Client: The target is a histidine phosphatase family protein from a Dehalococcoidia bacterium, possibly a single domain of it: MRLFLVRHGQSTYNRDGLGLGREDPPLTDLGLRQTVAAVERLAGERVDRILASPLERAAAIARGLADRTGAPLETREELIEMDVGETEGLPFREMRERFPAFIEAWRAPDPADVVMPGGESLAQVAARLEPLAAELHTFPDEDTVVAVSHNFVVRLLICRLLDLEVAAFRAFSLDLASVSTLSLRAGQASVRTLNNRCHLPADPNTGA

The starting binder is a nanobody: EVQLVESGGGLVQAGGSLRLSCVASGITLSRDLNAWYRQPPGNERDWVATIVYSLIQYADSVKGRFTVSRDNAKNTLYLQMNSLEPEDTATYYCWDYRNEIWGQGTLVTVSS

Predicted structure:
């Protein structure tokens, strides 16, 4: 089974450097172009199933891919972004001022049990992904599955599929609208590509 | 040849409704990033709405009053305009990001 993991395109909160979880800000003009680019990248693949977060910024890629391929699309609540609680909509400087103890704990080497103020911990997100990780191993070996989600969720799902600790999520980056590819076979997963951006235009604001 | 043609404009009383059409040829709307803009008399073009596949985003000034829809069989994008106000008076244009083309526009006049 081939698994494509896709992070959504740029929203206004991403552009403005704001904490982003369960709110559903619109995509920027760049985010809309990234959405088209991600769909075009994947439309040439065999796609047997599409799984998507309910949030519009992620659902946009999933719906576009369903329109292009005719593949069934299923909304999955477990793919919703981490609840970042009271850090939602705040720039990092304001988070540090209002939640200094949280920021200090979050920066520790293993923040798995650190709870966002009024939100989730990484461990809680990993726990809700456990049934999905198990389900992904049940799909036919010849199938291609695309899952469209968010920064924390995709990174934690990769860690879980590779049987890594939650803290390993810091070992890699996933850029907006990037595509990562895993192979799942015989109860094991391997990374084929990670954070692939070849389909995306250069963005000087993201350090490309 | 890629072409966008708007129609359905006209004169309407305040509080009334109109449905604009944008017929595309040479492109497939289900794959493309398209937008509605409007140009009020003597002003610059203002963004109204954007569609990418099935995602639609609206300007705040038209939310809840305007609705974008698509008919894939006719390769046509629609703008349903309800509760029209005199400030909605403008020439309305389709825009296609991929080919960077405008339609010719359709005039909407809302009288008080």

With each chain numbered sequentially, how does it sit?

Consultant: Every structure and binding verdict here comes from computation rather than experiment. The nanobody lies against a mostly helical surface. In CDR2, Thr50 and Val52 touch target Leu32, Tyr53 covers Val36, Val39 and Gly64, Ser54 meets Arg63, and Leu55 meets Glu56 and Ala60. Binder Gln57 rests on target Pro26 and hydrogen-bonds to the Leu27 backbone.

From CDR1, Arg31 lies against target Arg68 and Leu33 against target Leu32. From CDR3, Tyr97 hydrogen-bonds to target Asp29, and Arg98 forms a salt bridge with target Glu40.

Client: The first trial is Arg31→Lys, where the binder's arginine sits beside the like-charged target Arg68. How would you characterise its impact on the bound state?

Consultant: The bound state is predicted to be essentially unaltered. Lysine makes no lasting target contact, which suggests the original contact contributes little on balance. The starting sequence remains the working design.

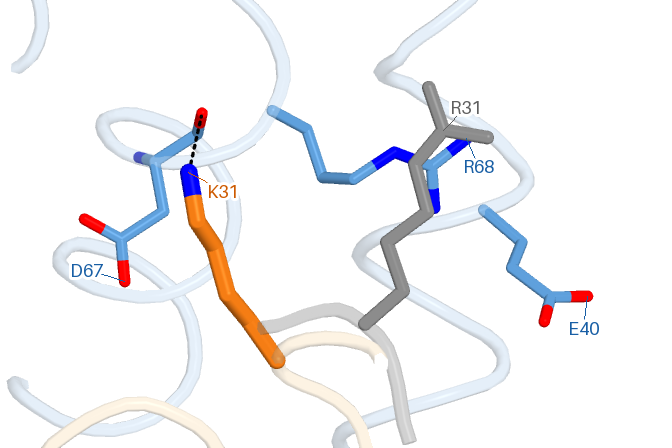
Arg31→Lys near target Glu40, Asp67 and Arg68, with the old side chain gray, the new one orange and target residues blue. Each close-up shows one of several predicted models, with close polar atoms joined by dashes; a bond that most other predictions lack is treated as absent in the text.

Client: Tyr53→Arg replaces the ring over target Val36, Val39 and Gly64. Is that bad news for binding?

Consultant: Yes, predicted binding suffers badly, and no reliable pose emerges. A flexible cation probably suits this nonpolar patch poorly, especially with target Arg63 and Arg68 nearby. Tyrosine stays.

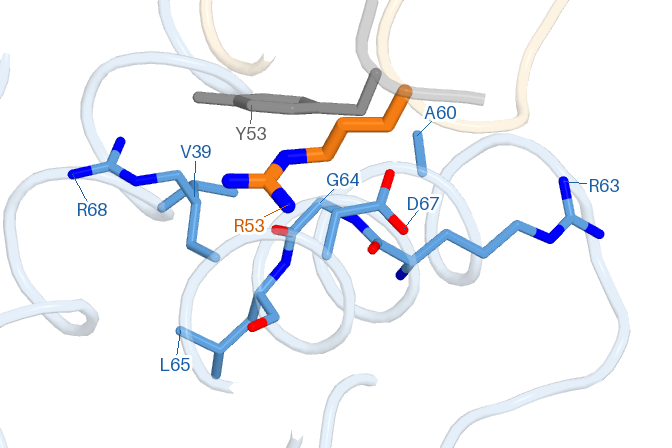
Tyr53→Arg laid onto the earlier pose, near target Val39, Gly64 and Arg68.

Client: Leu55 touches target Glu56 and Ala60. Is binding lower or higher after Leu55→Thr?

Consultant: Higher, by prediction. Threonine keeps the Ala60 contact and hydrogen-bonds to target Arg63, while binder Asp32 reaches target Val36. A small polar side chain seems to suit this charged neighbourhood. The working design now carries Thr55.

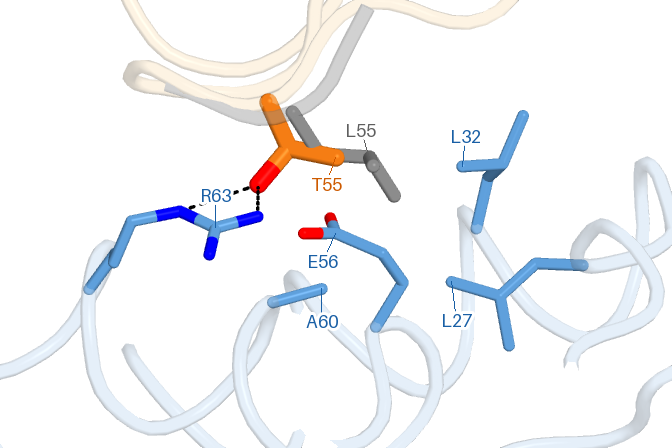
Leu55→Thr beside target Glu56, Ala60 and Arg63.

Client: Does Thr55→Arg, at that contact with target Ala60 and Arg63, reduce affinity?

Consultant: Yes, it sharply reduces predicted affinity, and the binder's placement becomes uncertain. Arginine plausibly crowds the site and repels Arg63, so it is dropped.

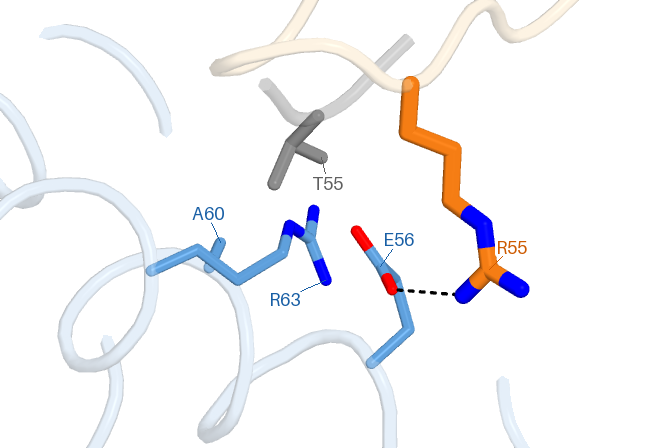
Thr55→Arg beside target Glu56, Ala60 and Arg63.

Client: Might Thr55→Ile, at the same spot, be expected to bind more poorly?

Consultant: Yes, much poorer binding is expected. Isoleucine touches target Ala59, Ala60 and Arg63, but the hydrogen bond is gone, and binder Tyr53 loses target Arg68. Both side chains are beta-branched, so threonine's hydroxyl or smaller size probably matters. Threonine stays.

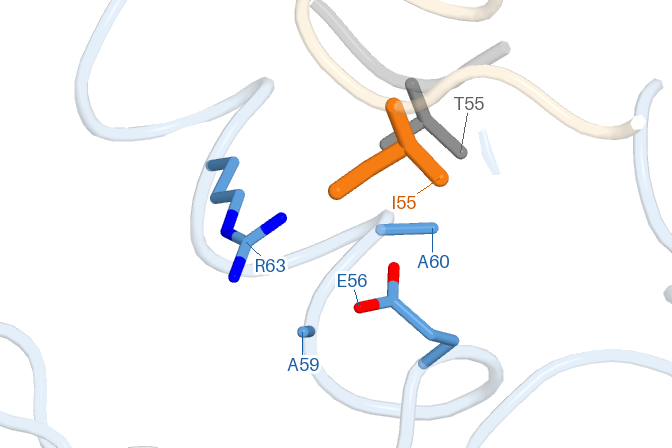
Thr55→Ile beside target Ala59, Ala60 and Arg63.

Client: In the working design, Tyr53 touches target Val36, Val39, Gly64 and Arg68. If Tyr53→His were built, would it bind better?

Consultant: Probably not; it is predicted to fall far short and is set aside. Histidine keeps the valines and Gly64 but misses Arg68, and binder Val52 slips off target Leu32. The smaller, more polar ring likely covers the patch less well.

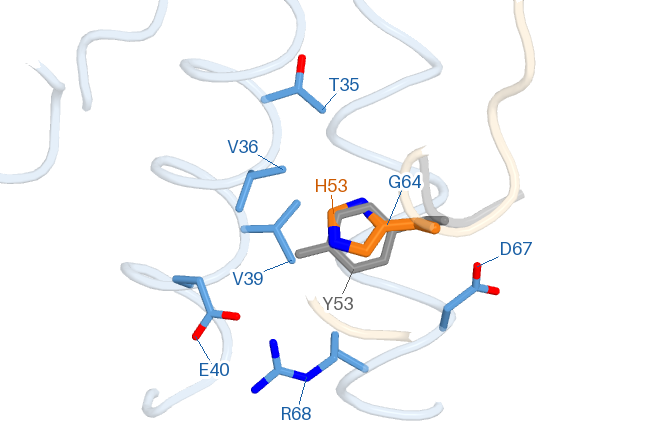
Tyr53→His among target Val36, Val39, Gly64 and Arg68.

Client: And how does Tyr53→Phe, over those same target residues, affect the bound state?

Consultant: Its computed stability is about the same. Phenylalanine touches target Thr35, Val36, Val39 and Gly64. It also misses Arg68, so that loss alone hardly explains histidine's result. A large nonpolar ring appears more important here than the hydroxyl. The working design keeps tyrosine.

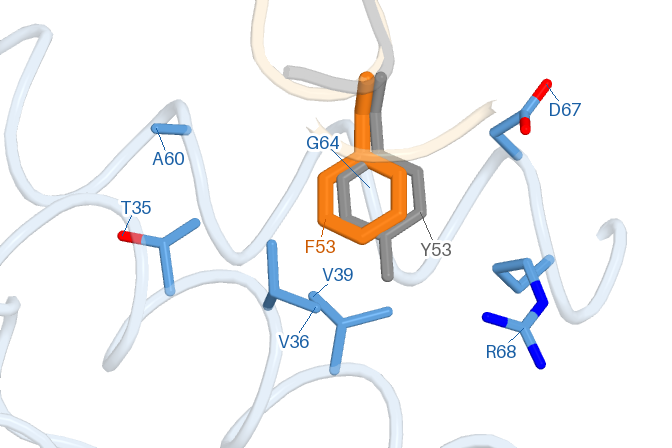
Tyr53→Phe among target Thr35, Val36, Val39 and Gly64.

Client: Thr50 rests against target Leu32. Is Thr50→Asp bad news?

Consultant: Yes, modelled binding suffers greatly, with no dependable pose. Burying a carboxylate against leucine is probably costly, and target Asp29 may repel it. Thr50 remains.

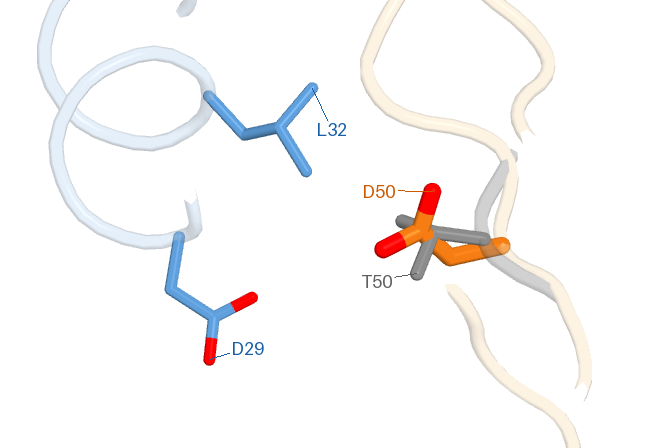
Thr50→Asp laid onto the earlier pose, near target Asp29 and Leu32.

Client: Binder Leu33 touches target Leu32 and Val36, while Thr55 meets target Ala60 and Arg63. Is binding lower or higher after Leu33→Tyr/Thr55→Asp?

Consultant: Far lower in the prediction, which finds no convincing pose. Tyrosine may be too bulky, or aspartate may be repelled by target Glu56. The blame cannot be divided, and neither is kept.

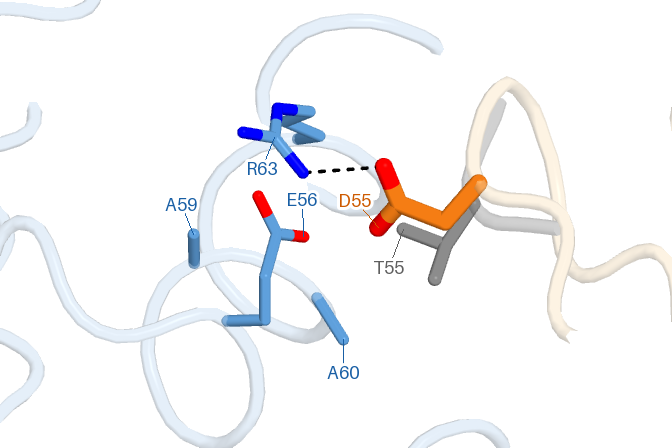
Thr55→Asp, one of the paired substitutions, near target Glu56, Ala60 and Arg63.

Client: Tyr97 now only grazes target Asp29 and Arg33. Does Tyr97→Ile reduce affinity?

Consultant: Yes, predicted affinity falls, and it is not adopted. Isoleucine lies against target Arg33 with a backbone hydrogen bond, and binder Arg31 pairs with target Asp67. Those gains don't explain the drop, though a hydrocarbon side chain may be ill suited to charged neighbours.

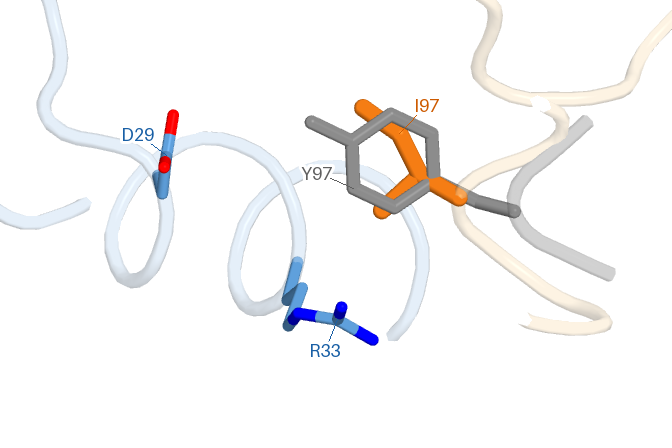
Tyr97→Ile beside target Asp29 and Arg33.

Client: Might Tyr97→Asp, replacing that same glancing contact, bind more poorly?

Consultant: No, it is expected to bind better. Aspartate forms a salt bridge with target Arg33, the likely source of the gain. Binder Tyr53 also shifts, leaving target Val36 and hydrogen-bonding to Arg68. Asp97 joins Thr55 in the working design.

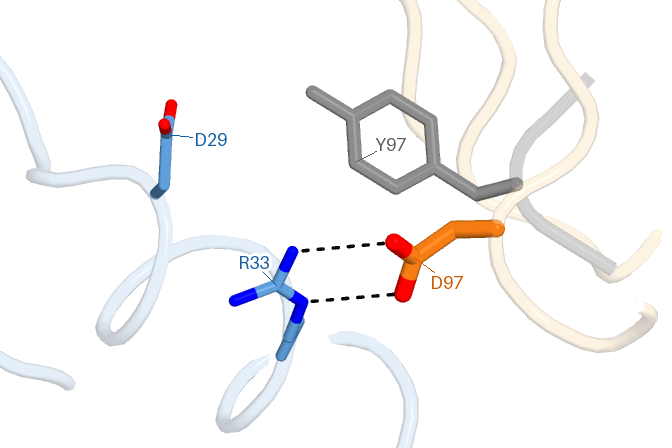
Tyr97→Asp beside target Asp29 and Arg33.

Client: Binder Leu33 touches target Leu32, and Tyr53 meets target Val39, Gly64, Asp67 and Arg68. Would Leu33→Ala/Tyr53→Phe beat the working design?

Consultant: Probably not; it is predicted to fall well short, without a trustworthy pose. Phenylalanine's earlier neutrality casts suspicion on alanine, which could leave a gap. However, the tyrosine now has a hydrogen bond to lose, so either could contribute. Both are discarded.

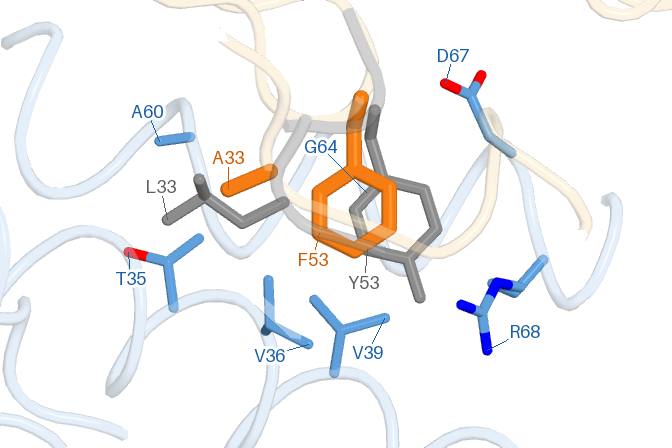
Leu33→Ala/Tyr53→Phe, with target Val36, Val39, Gly64 and Arg68.

Client: Arg98 forms a salt bridge with target Glu40. What does Arg98→Pro do to the bound state?

Consultant: It is predicted to be strongly destabilised, with no clear pose. Proline removes the charge and constrains the backbone, and either could upset CDR3. Arginine stays.

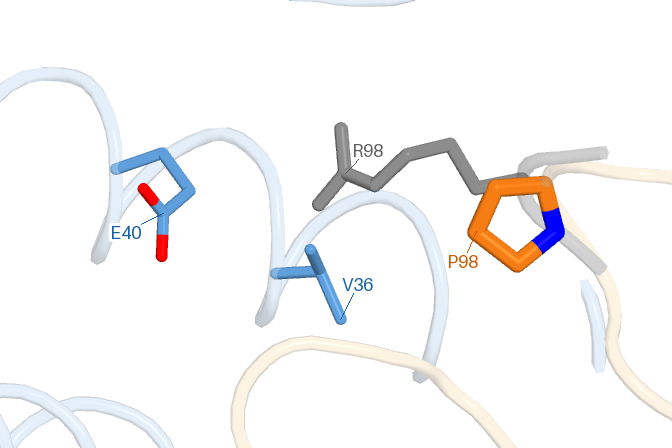
Arg98→Pro near target Val36 and Glu40.

Client: Thr28 has no regular target contact, and binder Leu33 touches target Leu32. Is Thr28→Asp/Leu33→Ile bad news for binding?

Consultant: No, good news: predicted binding rises. Isoleucine touches target Leu32, Arg33 and Val36, while Asp28 stays out of contact. Binder Tyr53 regains target Val36 and switches its hydrogen bond from Arg68 to Glu40, and the backbone of binder Ser54 bonds to target Asp67. Better nonpolar packing is plausible, but neither substitution is tested alone. Both enter the working design.

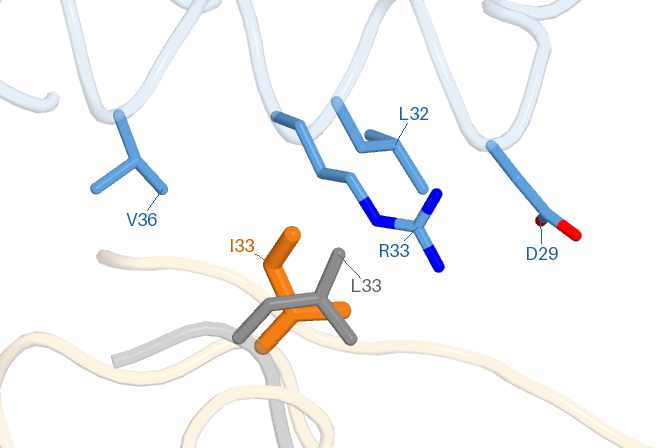
Leu33→Ile, one of the paired substitutions, against target Leu32, Arg33 and Val36.

Client: Val52 now just brushes target Leu32 and Val36. Is binding lower or higher after Val52→Trp?

Consultant: Much lower, as computed. Tryptophan spreads across target Leu32, Thr35, Val36, Val39 and Gly64, but binder Tyr53 loses both valines and its Glu40 hydrogen bond. The big ring apparently displaces its neighbour, so valine is retained.

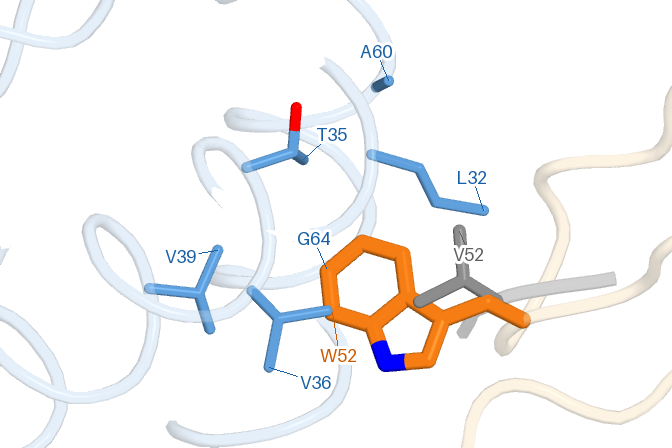
Val52→Trp against target Leu32, Thr35, Val36, Val39 and Gly64.

Client: Ser54 bonds through its backbone to target Asp67, and Thr55 meets target Ala60 and Arg63. Does Ser54→Tyr/Thr55→Arg reduce affinity?

Consultant: Yes, predicted affinity drops steeply, and no credible pose remains. Arg55 alone did similar damage earlier and may account for this, leaving tyrosine's effect unknown. Neither carries forward.

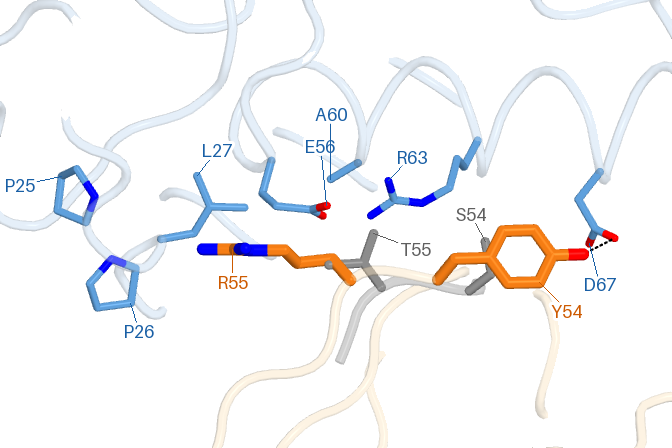
Ser54→Tyr/Thr55→Arg near target Glu56, Ala60, Arg63 and Asp67.

Client: Asn34 makes no consistent contact with the target. Might Asn34→Met bind more poorly?

Consultant: No, similar binding is expected. Methionine also stays clear of the target, which probably explains the tolerance, although the bond from binder Ser54 to target Asp67 disappears. The working design is unchanged.

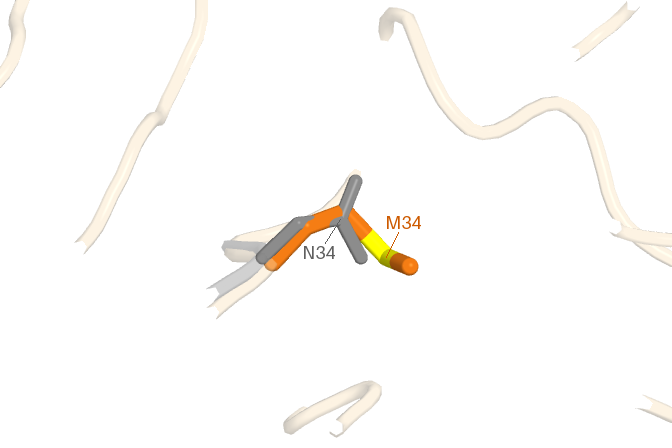
Asn34→Met, with no target residue near enough to draw.

Client: Ile33 sits against target Leu32, Arg33 and Val36. Would Ile33→Lys beat the working design?

Consultant: Probably not; its predicted binding falls far behind. Lysine forms a salt bridge with target Asp29, but approaches the positive target Arg33 and loses Val36. Binder Tyr53 also loses target Val36 and Glu40. The new ion pair seemingly cannot offset the repulsion and lost packing, so isoleucine stays.

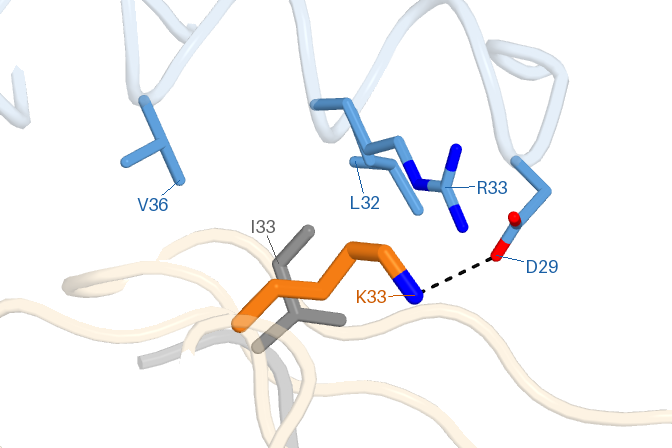
Ile33→Lys among target Asp29, Leu32, Arg33 and Val36.

Client: Which design comes out best overall?

Consultant: The one with Thr28→Asp/Leu33→Ile/Leu55→Thr/Tyr97→Asp, which has a confidently modelled interface and is predicted to bind far better than the start: EVQLVESGGGLVQAGGSLRLSCVASGIDLSRDINAWYRQPPGNERDWVATIVYSTIQYADSVKGRFTVSRDNAKNTLYLQMNSLEPEDTATYYCWDDRNEIWGQGTLVTVSS

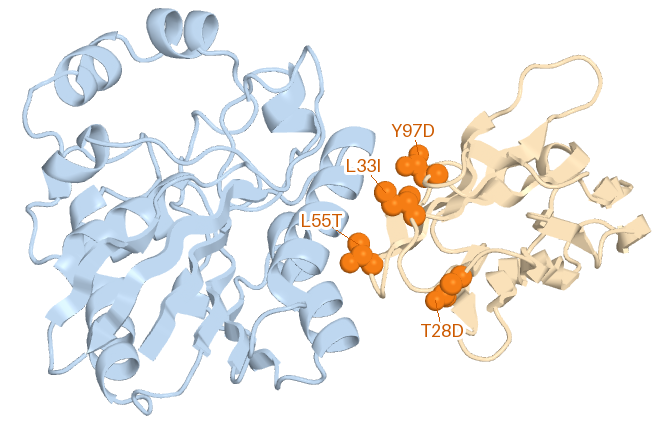
The final complex, target pale blue and binder pale orange, with side chains that differ from the start as orange spheres.

Client: So what does this target want from a binder?

Consultant: The predictions favor nonpolar packing in the centre and matched polar groups around it. Target Leu32, Val36, Val39 and Gly64 suit a large aromatic ring at binder position 53, a medium aliphatic residue at 33, and compact, uncharged neighbours such as Thr50 and Val52.

Around that core, they favor threonine at binder position 55 to hydrogen-bond with target Arg63, and aspartate at 97 to pair with target Arg33. Binder Gln57 holds the target's Pro26 and Leu27 loop, though it is never varied. Arg98 is worth keeping over proline, even though its salt bridge is not among the final design's main contacts. Positions 31 and 34 tolerate the substitutions tried.

The predictions argue against charges at binder positions 33, 50 and 53, histidine at 53, larger side chains at 55, isoleucine at 97, and bulk at 52 that pushes Tyr53 off its patch.